# Antibody contacts on a fish VWFD domain-containing protein

The surface covered by this antibody Fv was a patch of strands and loops on a VWFD domain-containing protein from Percomorphaceae. It included a strand running into a loop, rich in aromatic and polar side chains, along with a leucine-rich loop and exposed arginine and lysine residues. All structures and binding effects described here were computed, and none was measured.

Target sequence: MNLRRWMLALCFFSVLGKDTCKTYGSGVIQAFTGSAFYVRSNCPFTFARFTHNRVECDITIRRGQNGLLTLIEIIINKVKTVVQNGTVLVEKKRVSLPYDHTYQHIYPYGIYTRLRSSLLPLSVTWHTVAGGLDSFWVRT

Starting Fv: VH: QVQLVQSGAEVKKPGASVKVSCKAFGYTFTDYGIHWVRQAPGQGLEWVGWIIPTLGITRYAQKFQGRVTMTRDTSISTAYMELSRLRSDDTAVYYCARFYIGGVDYLDSWGQGTMVTVSS VL: DIQMTQSPSSVSASVGDRVTIACQASQWISSTLNWYQQRPGKAPQLLIYKASNLASGVPSRFSGSGSGTDFTLTINSLQPEDFATYYCQQSYFSRHTFGGGTKLEIK

Predicted complex (target, then binder):
Amino acid sequence: MNLRRWMLALCFFSVLGKDTCKTYGSGVIQAFTGSAFYVRSNCPFTFARFTHNRVECDITIRRGQNGLLTLIEIIINKVKTVVQNGTVLVEKKRVSLPYDHTYQHIYPYGIYTRLRSSLLPLSVTWHTVAGGLDSFWVRT
Amino acid sequence: QVQLVQSGAEVKKPGASVKVSCKAFGYTFTDYGIHWVRQAPGQGLEWVGWIIPTLGITRYAQKFQGRVTMTRDTSISTAYMELSRLRSDDTAVYYCARFYIGGVDYLDSWGQGTMVTVSS
Amino acid sequence: DIQMTQSPSSVSASVGDRVTIACQASQWISSTLNWYQQRPGKAPQLLIYKASNLASGVPSRFSGSGSGTDFTLTINSLQPEDFATYYCQQSYFSRHTFGGGTKLEIK
């Protein structure tokens, strides 16, 4: 059976405490509940999708053949941020960091890069290496 | 029926603080951010800062950083701006104005303004 | 901070004239440029948003154009009620900036 399947990785918000959803270049995903599971597909898939106070969030990731992430696509309230090829694009325009916009702030965070939303109680953090991204997580 | 109603005029001495309120009517308060904009007599508009009520996230103009605090109380649909260590050149009309957080940030409704006079 | 340069600072014109007001941003701001009208003694009112969209209730004699760094507001067939001060405002960056204003005086 050679059916392609989209695997949906859901990150659940918690009103109490700190919740983190992570993935690494190995394809292991650590859910907010602490469970870990493996993503076997190199196809793009939705990592998180939800609506909070009428603000939509959709986060899509793709792994490359080398096992690293090659794409992170973050859509918050219809504003698309793309992390690809060692660059950050906002609404199809390459931006330099720090990027300080009304609705989101994208900035260096140690060896990582972090996006924080003004609209949603979340942050998205990633680490760029040669050939892709070796770590990525969403925190609420 | 959208309306932003601000607190009344204030007279303050240099070194004091002022807190201006802006109460929202006729819309869902948490769907909109609030800007504060001031206008000194005979002068142009000067942006002071904004607050997005859902998280209380703020941004301030550089010249006000460290002297201004913007807060809100979502239970009463009210935004606040507090300006401390007042100087005579803080004399201005202070406006609140809203913007829809789902689109381009433009100020589609304005409060009536609050005159703040700082004099010795 | 982004500087917004408005020109002219004032203009005198007659009823029926065409008036053009310019606004220039010191950096690229896409089309996220808004125009406000302020009549004496009144709060400002939204006139144009996203460079070219008329706000509700604004007469069609007003128009806006531009993108990137250069923007214009045009008033065709000036009317007596158009006597006011006009401000541009960028809303692309988190710290917003108004232009210095253009006072329109009717001769």

Residues were numbered sequentially along each chain, without an antibody numbering scheme.

At the start, CDR-L3 hydrogen-bonded to target D100, H101 and T102, while CDR-H3 reached target R54, N77, Y103 and L119. CDR-H2 lay against target N53 and the S118–P121 loop. Heavy-chain D31 and R59 formed salt bridges with target R54 and D100, respectively.

## Target T102 and the flanking contacts

Heavy-chain D105P was predicted to boost binding over the starting Fv. The CDR-H3 aspartate had only grazed target T102 and Y103, whereas proline rested against T102. Proline removes a charge that is costly to bury and restricts the backbone, and either effect may have helped. This design became the current lead.

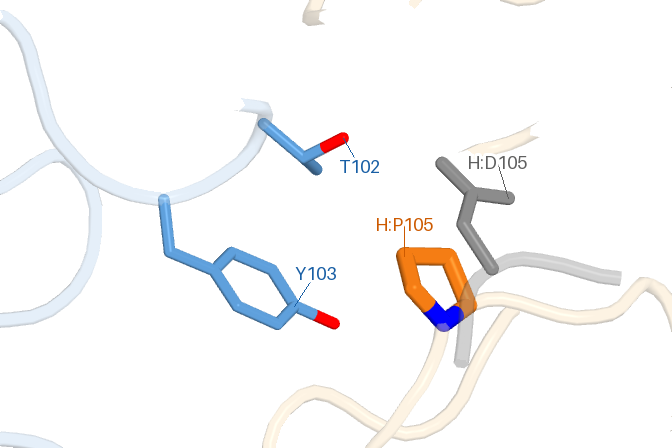
Heavy-chain D105P is shown beside target T102 and Y103, with the old side chain gray, the new one orange and target residues blue. These views use one predicted model apiece and draw its polar contacts as dashes; a bond that most other predictions lack is treated as absent in the text.

Light-chain H96L was expected to reduce affinity sharply. The CDR-L3 histidine had hydrogen-bonded to target T102, which a leucine side chain cannot do. Loss of that bond was a plausible cause, although the variant could not be placed reliably on the target, leaving its contacts unknown. Histidine was retained.

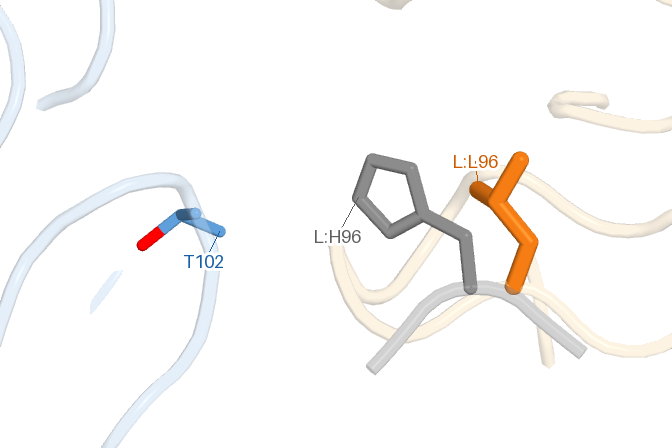
Light-chain H96L is shown with target T102.

Together, heavy-chain T54S and I57V left predicted binding essentially unchanged. Each trimmed one carbon from a CDR-H2 side chain: position 54 still brushed target N53, and valine sat against target S118 as isoleucine had. Elsewhere, heavy-chain D31 gained packing against target R54, while heavy-chain Y100 and P105 lost contacts with target Y103 and T102, respectively. Neither edit was kept.

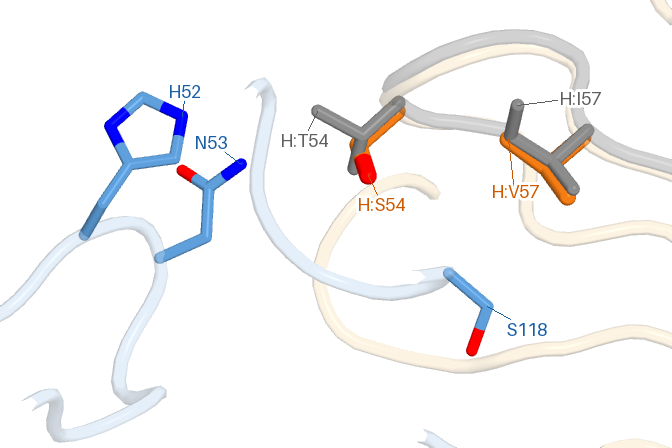
Heavy-chain T54S and I57V appear with target H52, N53 and S118.

Pairing heavy-chain P105M with light-chain S94G made little difference to expected affinity. Methionine preserved the packing against target T102, but glycine gave up the serine's hydrogen bonds to target D100 and only skimmed target S118. The Fv also adopted a different pose, so the result did not show that either edit would be harmless in the original arrangement. The current lead stood.

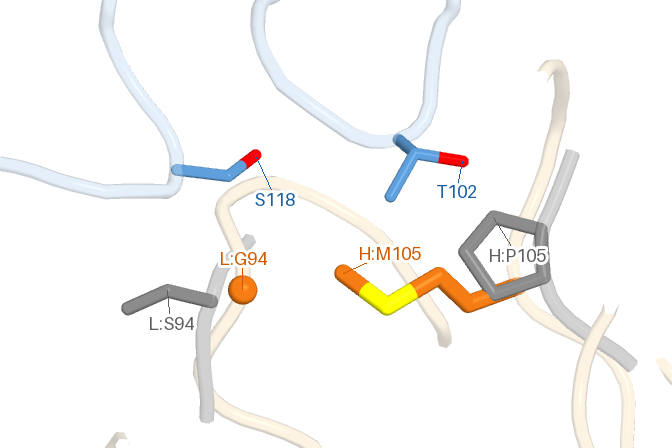
Heavy-chain P105M and light-chain S94G are shown near target T102 and S118, with the old binder laid onto the new pose.

Light-chain W28Y was predicted to have no appreciable effect on binding. Both rings lay against target K93, suggesting that the smaller aromatic residue could serve as well at this CDR-L1 position. Tryptophan stayed in place.

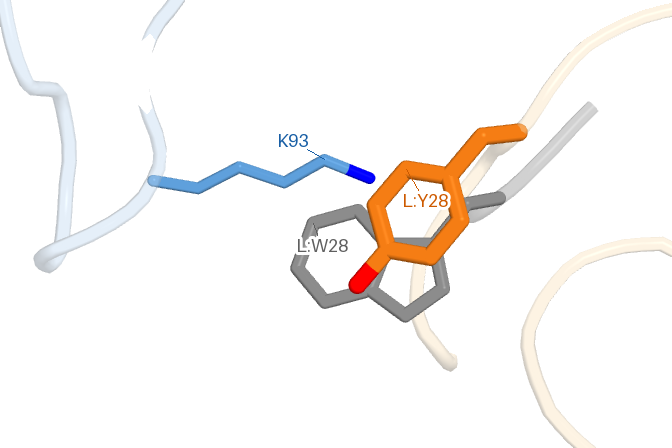
Light-chain W28Y is shown next to target K93.

## The CDR3 loops at target R54 and Y99–Y103

Heavy-chain G102H was expected to enhance affinity. Glycine had made only a glancing contact with target N77, while histidine extended from CDR-H3 to lie against target R54. An imidazole ring offers a flat surface to an arginine side chain, and this added packing probably explained the gain. The edit joined heavy-chain D105P in the current lead.

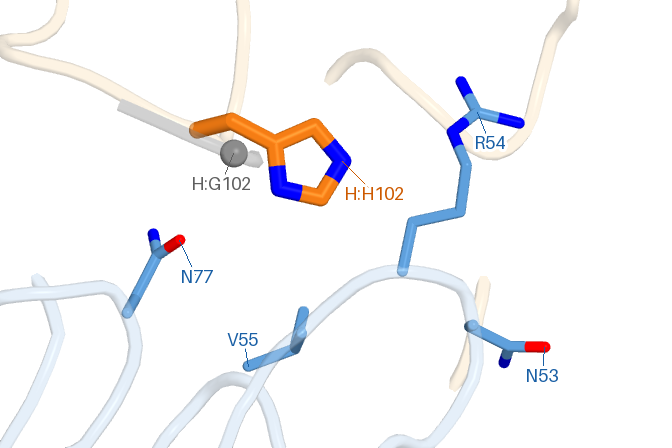
Heavy-chain G102H appears among target N53, R54, V55 and N77.

A design combining light-chain Y92N and H96S was predicted to diminish binding. The tyrosine had hydrogen-bonded to target Y99, packed against Y99 and H101, and used its backbone to bond with T102. Asparagine barely reached target D100–T102, and serine at position 96 lost the histidine's bond to T102. Both shorter residues seemed to loosen CDR-L3, though their effects could not be separated, and both were dropped.

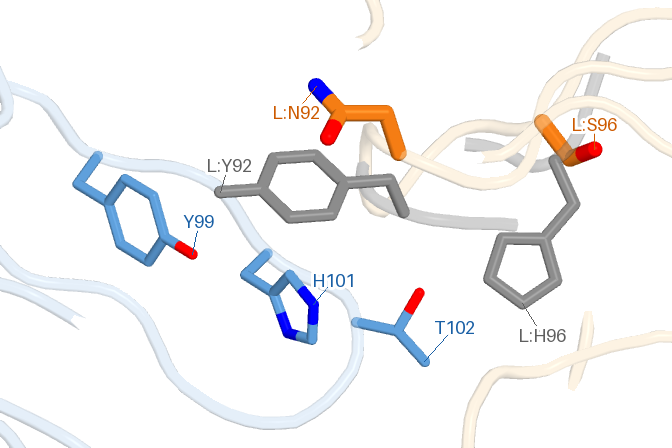
Light-chain Y92N and H96S are shown with target Y99, H101 and T102.

With heavy-chain P105S, a large reduction in affinity was expected. Proline in the current lead fitted against both target T102 and Y103, whereas serine hardly met either. Heavy-chain T54 also lost its packing against target N53. A small, polar and more flexible residue apparently could not replace the ring, so proline remained.

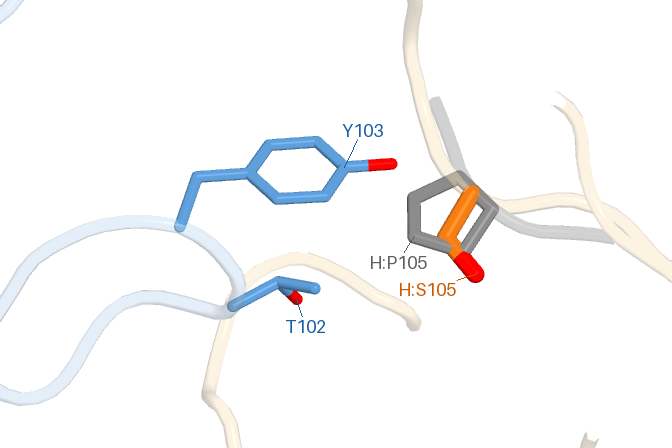
Heavy-chain P105S is shown beside target T102 and Y103.

## CDR-H2, CDR-L1 and their neighbours

Heavy-chain I57T and light-chain T32Y, made together, were predicted to boost binding greatly. The new CDR-H2 threonine kept the packing against target S118 and added a hydrogen bond to its backbone. In CDR-L1, tyrosine reached target H101 from a position that had lacked any stable contact.

The surroundings shifted too. Heavy-chain I101 gained a backbone hydrogen bond to target Y103, and light-chain F93 settled against target Y99. Heavy-chain I52 and Y100 lost contacts with target Y103, as did heavy-chain P105 with target T102. This design alone could not divide the credit between the edits, and both entered the current lead.

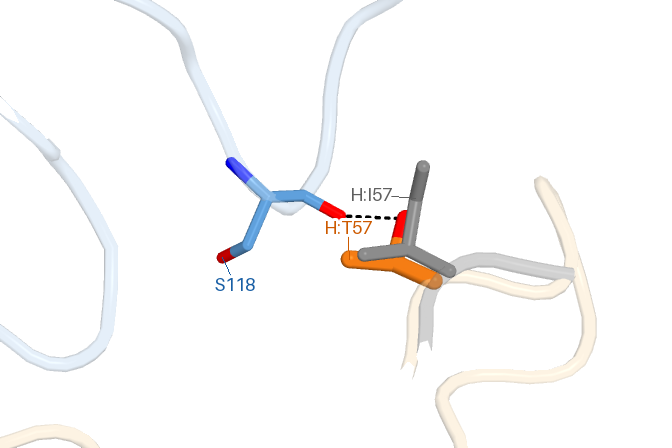
Heavy-chain I57T is shown with target S118.

The combination of heavy-chain T57Q and Y100M was expected to reduce affinity. Glutamine still touched target S118 but no longer bonded to its backbone, while position 100 stayed at the fringe of target Y103. Light-chain Y32 gained packing against target E91. The missing hydrogen bond was the most visible explanation, although a cost from methionine could not be excluded. The pair was set aside.

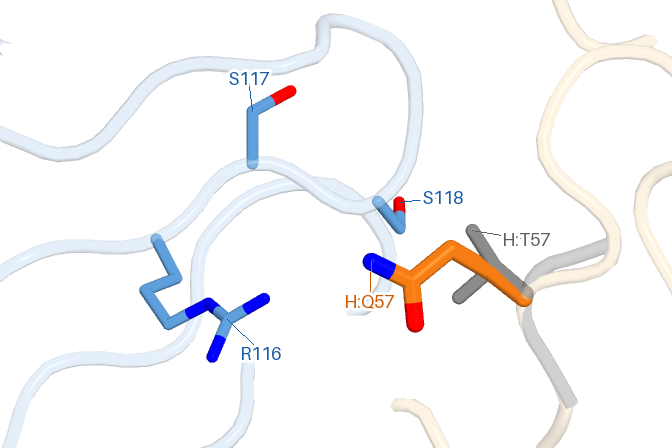
Heavy-chain T57Q appears alongside target R116, S117 and S118.

Light-chain S30Y was predicted to diminish binding. Serine had made no lasting contact, and tyrosine only grazed target V90 and K93. Meanwhile, light-chain W28 and F93 lost their packing against target K93 and Y99, and light-chain S94 lost its backbone bond to target D100. CDR-H3 gained contacts with target T102 and Y103, but these apparently did not offset the disturbance to the light chain. Serine was kept.

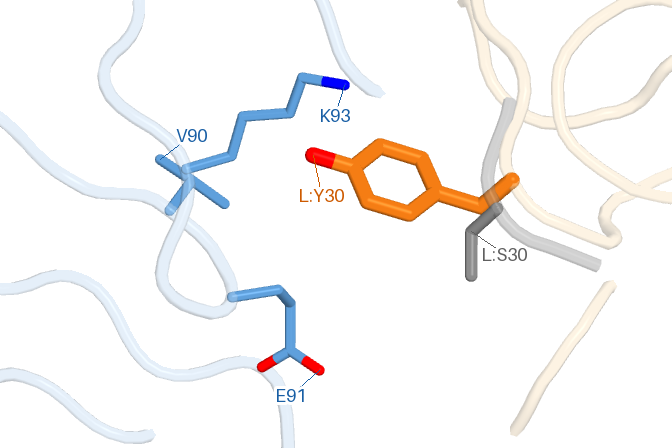
Light-chain S30Y is shown near target V90, E91 and K93.

Reduced affinity was expected when heavy-chain W50H accompanied light-chain W28Y. The CDR-H2 tryptophan had lightly touched target T102 and S118, and histidine held no consistent contact. Light-chain position 28 still lay against target K93. Because W28Y alone had been neutral in an earlier background, W50H was the likelier cause. Such light contacts explained little, though the large ring may have supported nearby loops. Neither edit went forward.

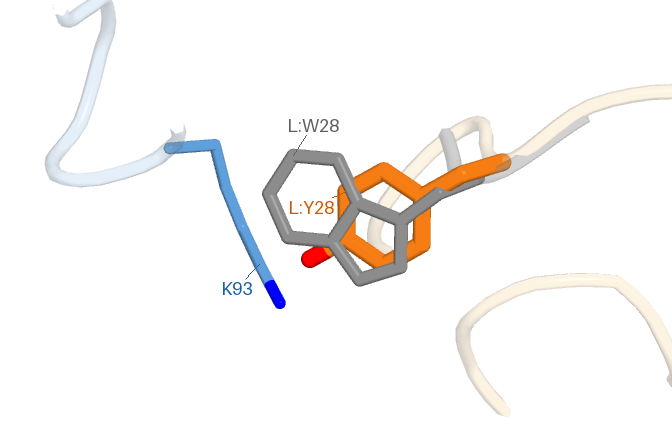
Light-chain W28Y appears beside target K93.

Light-chain Y32H with Y92S was predicted to diminish binding severely. Histidine lost the packing against target H101. Serine made a backbone hydrogen bond to H101, but gave up the tyrosine's packing and its bonds to target Y99 and T102. Neighbouring light-chain F93 also lost its hold on those two residues. New heavy-chain contacts with target T102 and Y103 evidently fell short of compensating, and the current lead was unchanged.

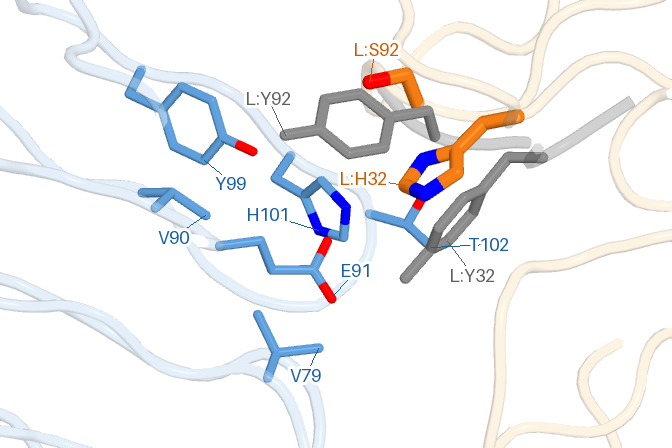
Light-chain Y32H and Y92S are shown with target V79, V90, E91, Y99, H101 and T102.

On its own, light-chain Y32D left expected affinity about level. Aspartate had no stable contact with the target, so the tyrosine's packing against target H101 appeared dispensable. By inference, heavy-chain I57T had probably mattered more than light-chain T32Y in the earlier gain, and light-chain Y92S more than Y32H in the preceding loss. The current lead kept its tyrosine.

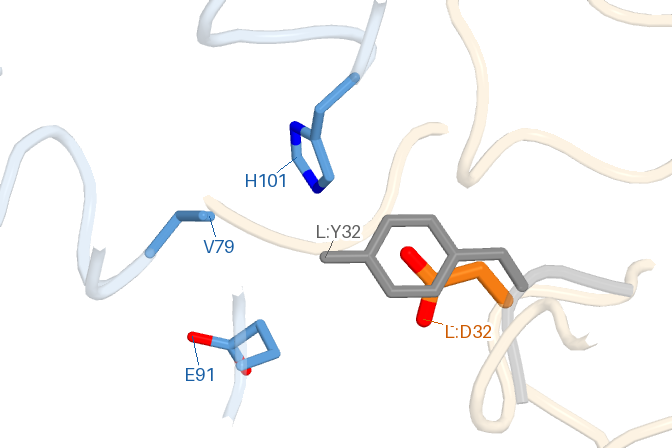
Light-chain Y32D appears with target V79, E91 and H101.

## The heavy-chain side of the interface

Heavy-chain T54Q was predicted neither to boost nor to diminish binding. Glutamine rested against target N53 as threonine had. Taken with the earlier serine variant, this suggested a position tolerant of polar side chains of different lengths. The edit was not adopted.

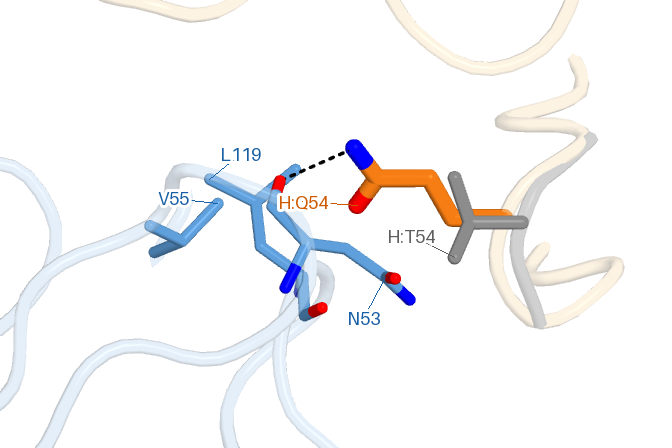
Heavy-chain T54Q is shown near target N53, V55 and L119.

Heavy-chain T57V plus H102G was expected to reduce affinity. Valine resembles threonine in shape but lacks its hydroxyl, and it kept the packing against target S118 without the hydrogen bond. Glycine surrendered the contact with target R54 and merely brushed N77 and Y103, although heavy-chain I101 gained packing against target Y103. Either loss could have contributed, and both edits were discarded.

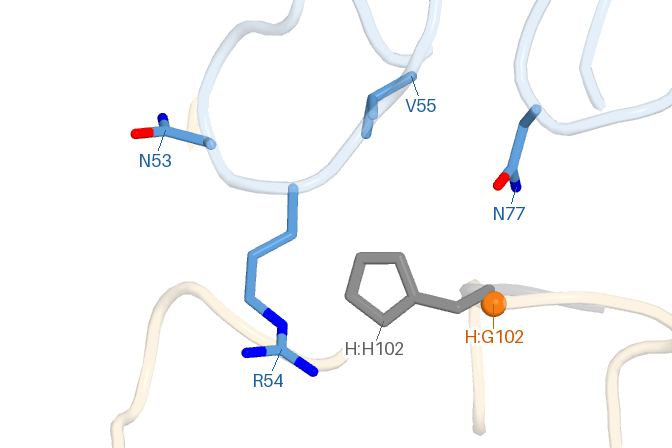
Heavy-chain H102G appears among target N53, R54, V55 and N77.

For heavy-chain P105I, the prediction was greatly diminished binding. Isoleucine packed against target T102 and Y103, where proline in the current lead packed only against Y103, so local contact did not explain the result. Farther away, light-chain R95 gained a salt bridge with target D100, but light-chain Y32 and F93 lost their packing against target H101 and Y99. Proline may have favored a CDR-H3 shape that let both chains sit well, and it was retained.

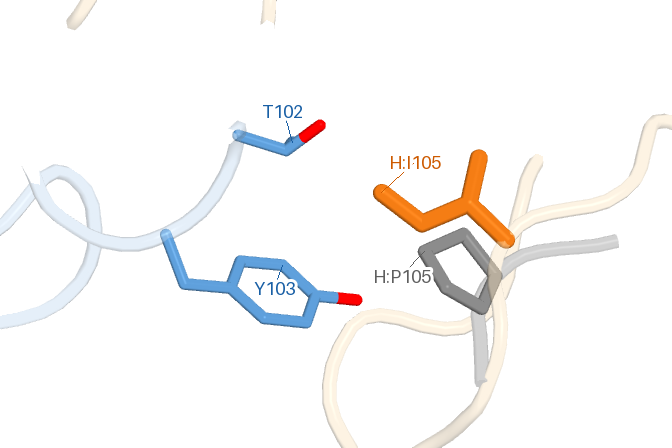
Heavy-chain P105I is shown beside target T102 and Y103.

## The whole interface

The best design overall carried heavy-chain I57T, G102H and D105P with light-chain T32Y. It was predicted to bind far better than the starting Fv, and its interface was modelled with confidence.

Final Fv: VH: QVQLVQSGAEVKKPGASVKVSCKAFGYTFTDYGIHWVRQAPGQGLEWVGWIIPTLGTTRYAQKFQGRVTMTRDTSISTAYMELSRLRSDDTAVYYCARFYIHGVPYLDSWGQGTMVTVSS VL: DIQMTQSPSSVSASVGDRVTIACQASQWISSYLNWYQQRPGKAPQLLIYKASNLASGVPSRFSGSGSGTDFTLTINSLQPEDFATYYCQQSYFSRHTFGGGTKLEIK

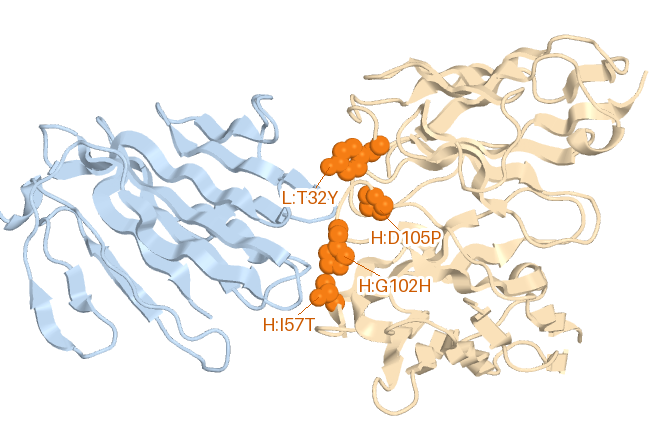
The final complex is shown with the target pale blue, the binder pale orange and the side chains that differ from the start as orange spheres.

Along target Y99–Y103, the predictions favored a close fit from both CDR3 loops. This meant an aromatic, hydrogen-bonding tyrosine at light-chain 92, a histidine at light-chain 96 to bond with target T102, and proline at heavy-chain 105. Aspartate, serine and isoleucine all fared worse than that proline, and methionine matched it only alongside another edit and in a different pose. Beyond this stretch, the favored designs had threonine at heavy-chain 57 to reach the backbone of target S118, histidine at heavy-chain 102 against target R54, and probably tryptophan at heavy-chain 50. The salt bridges from heavy-chain D31 and R59 were present in the final model, but their value was never tested.

The predictions left room for variation at heavy-chain 54 and light-chain 32, and accepted either tryptophan or tyrosine at light-chain 28. They weighed against a bulky ring at light-chain 30, designs with smaller residues at light-chain 92, and those that gave up the side-chain hydrogen bonds to target T102 or S118. Added packing was not enough in itself, since designs that gained it while loosening the light chain's hold on target Y99–T102 were generally expected to lose affinity.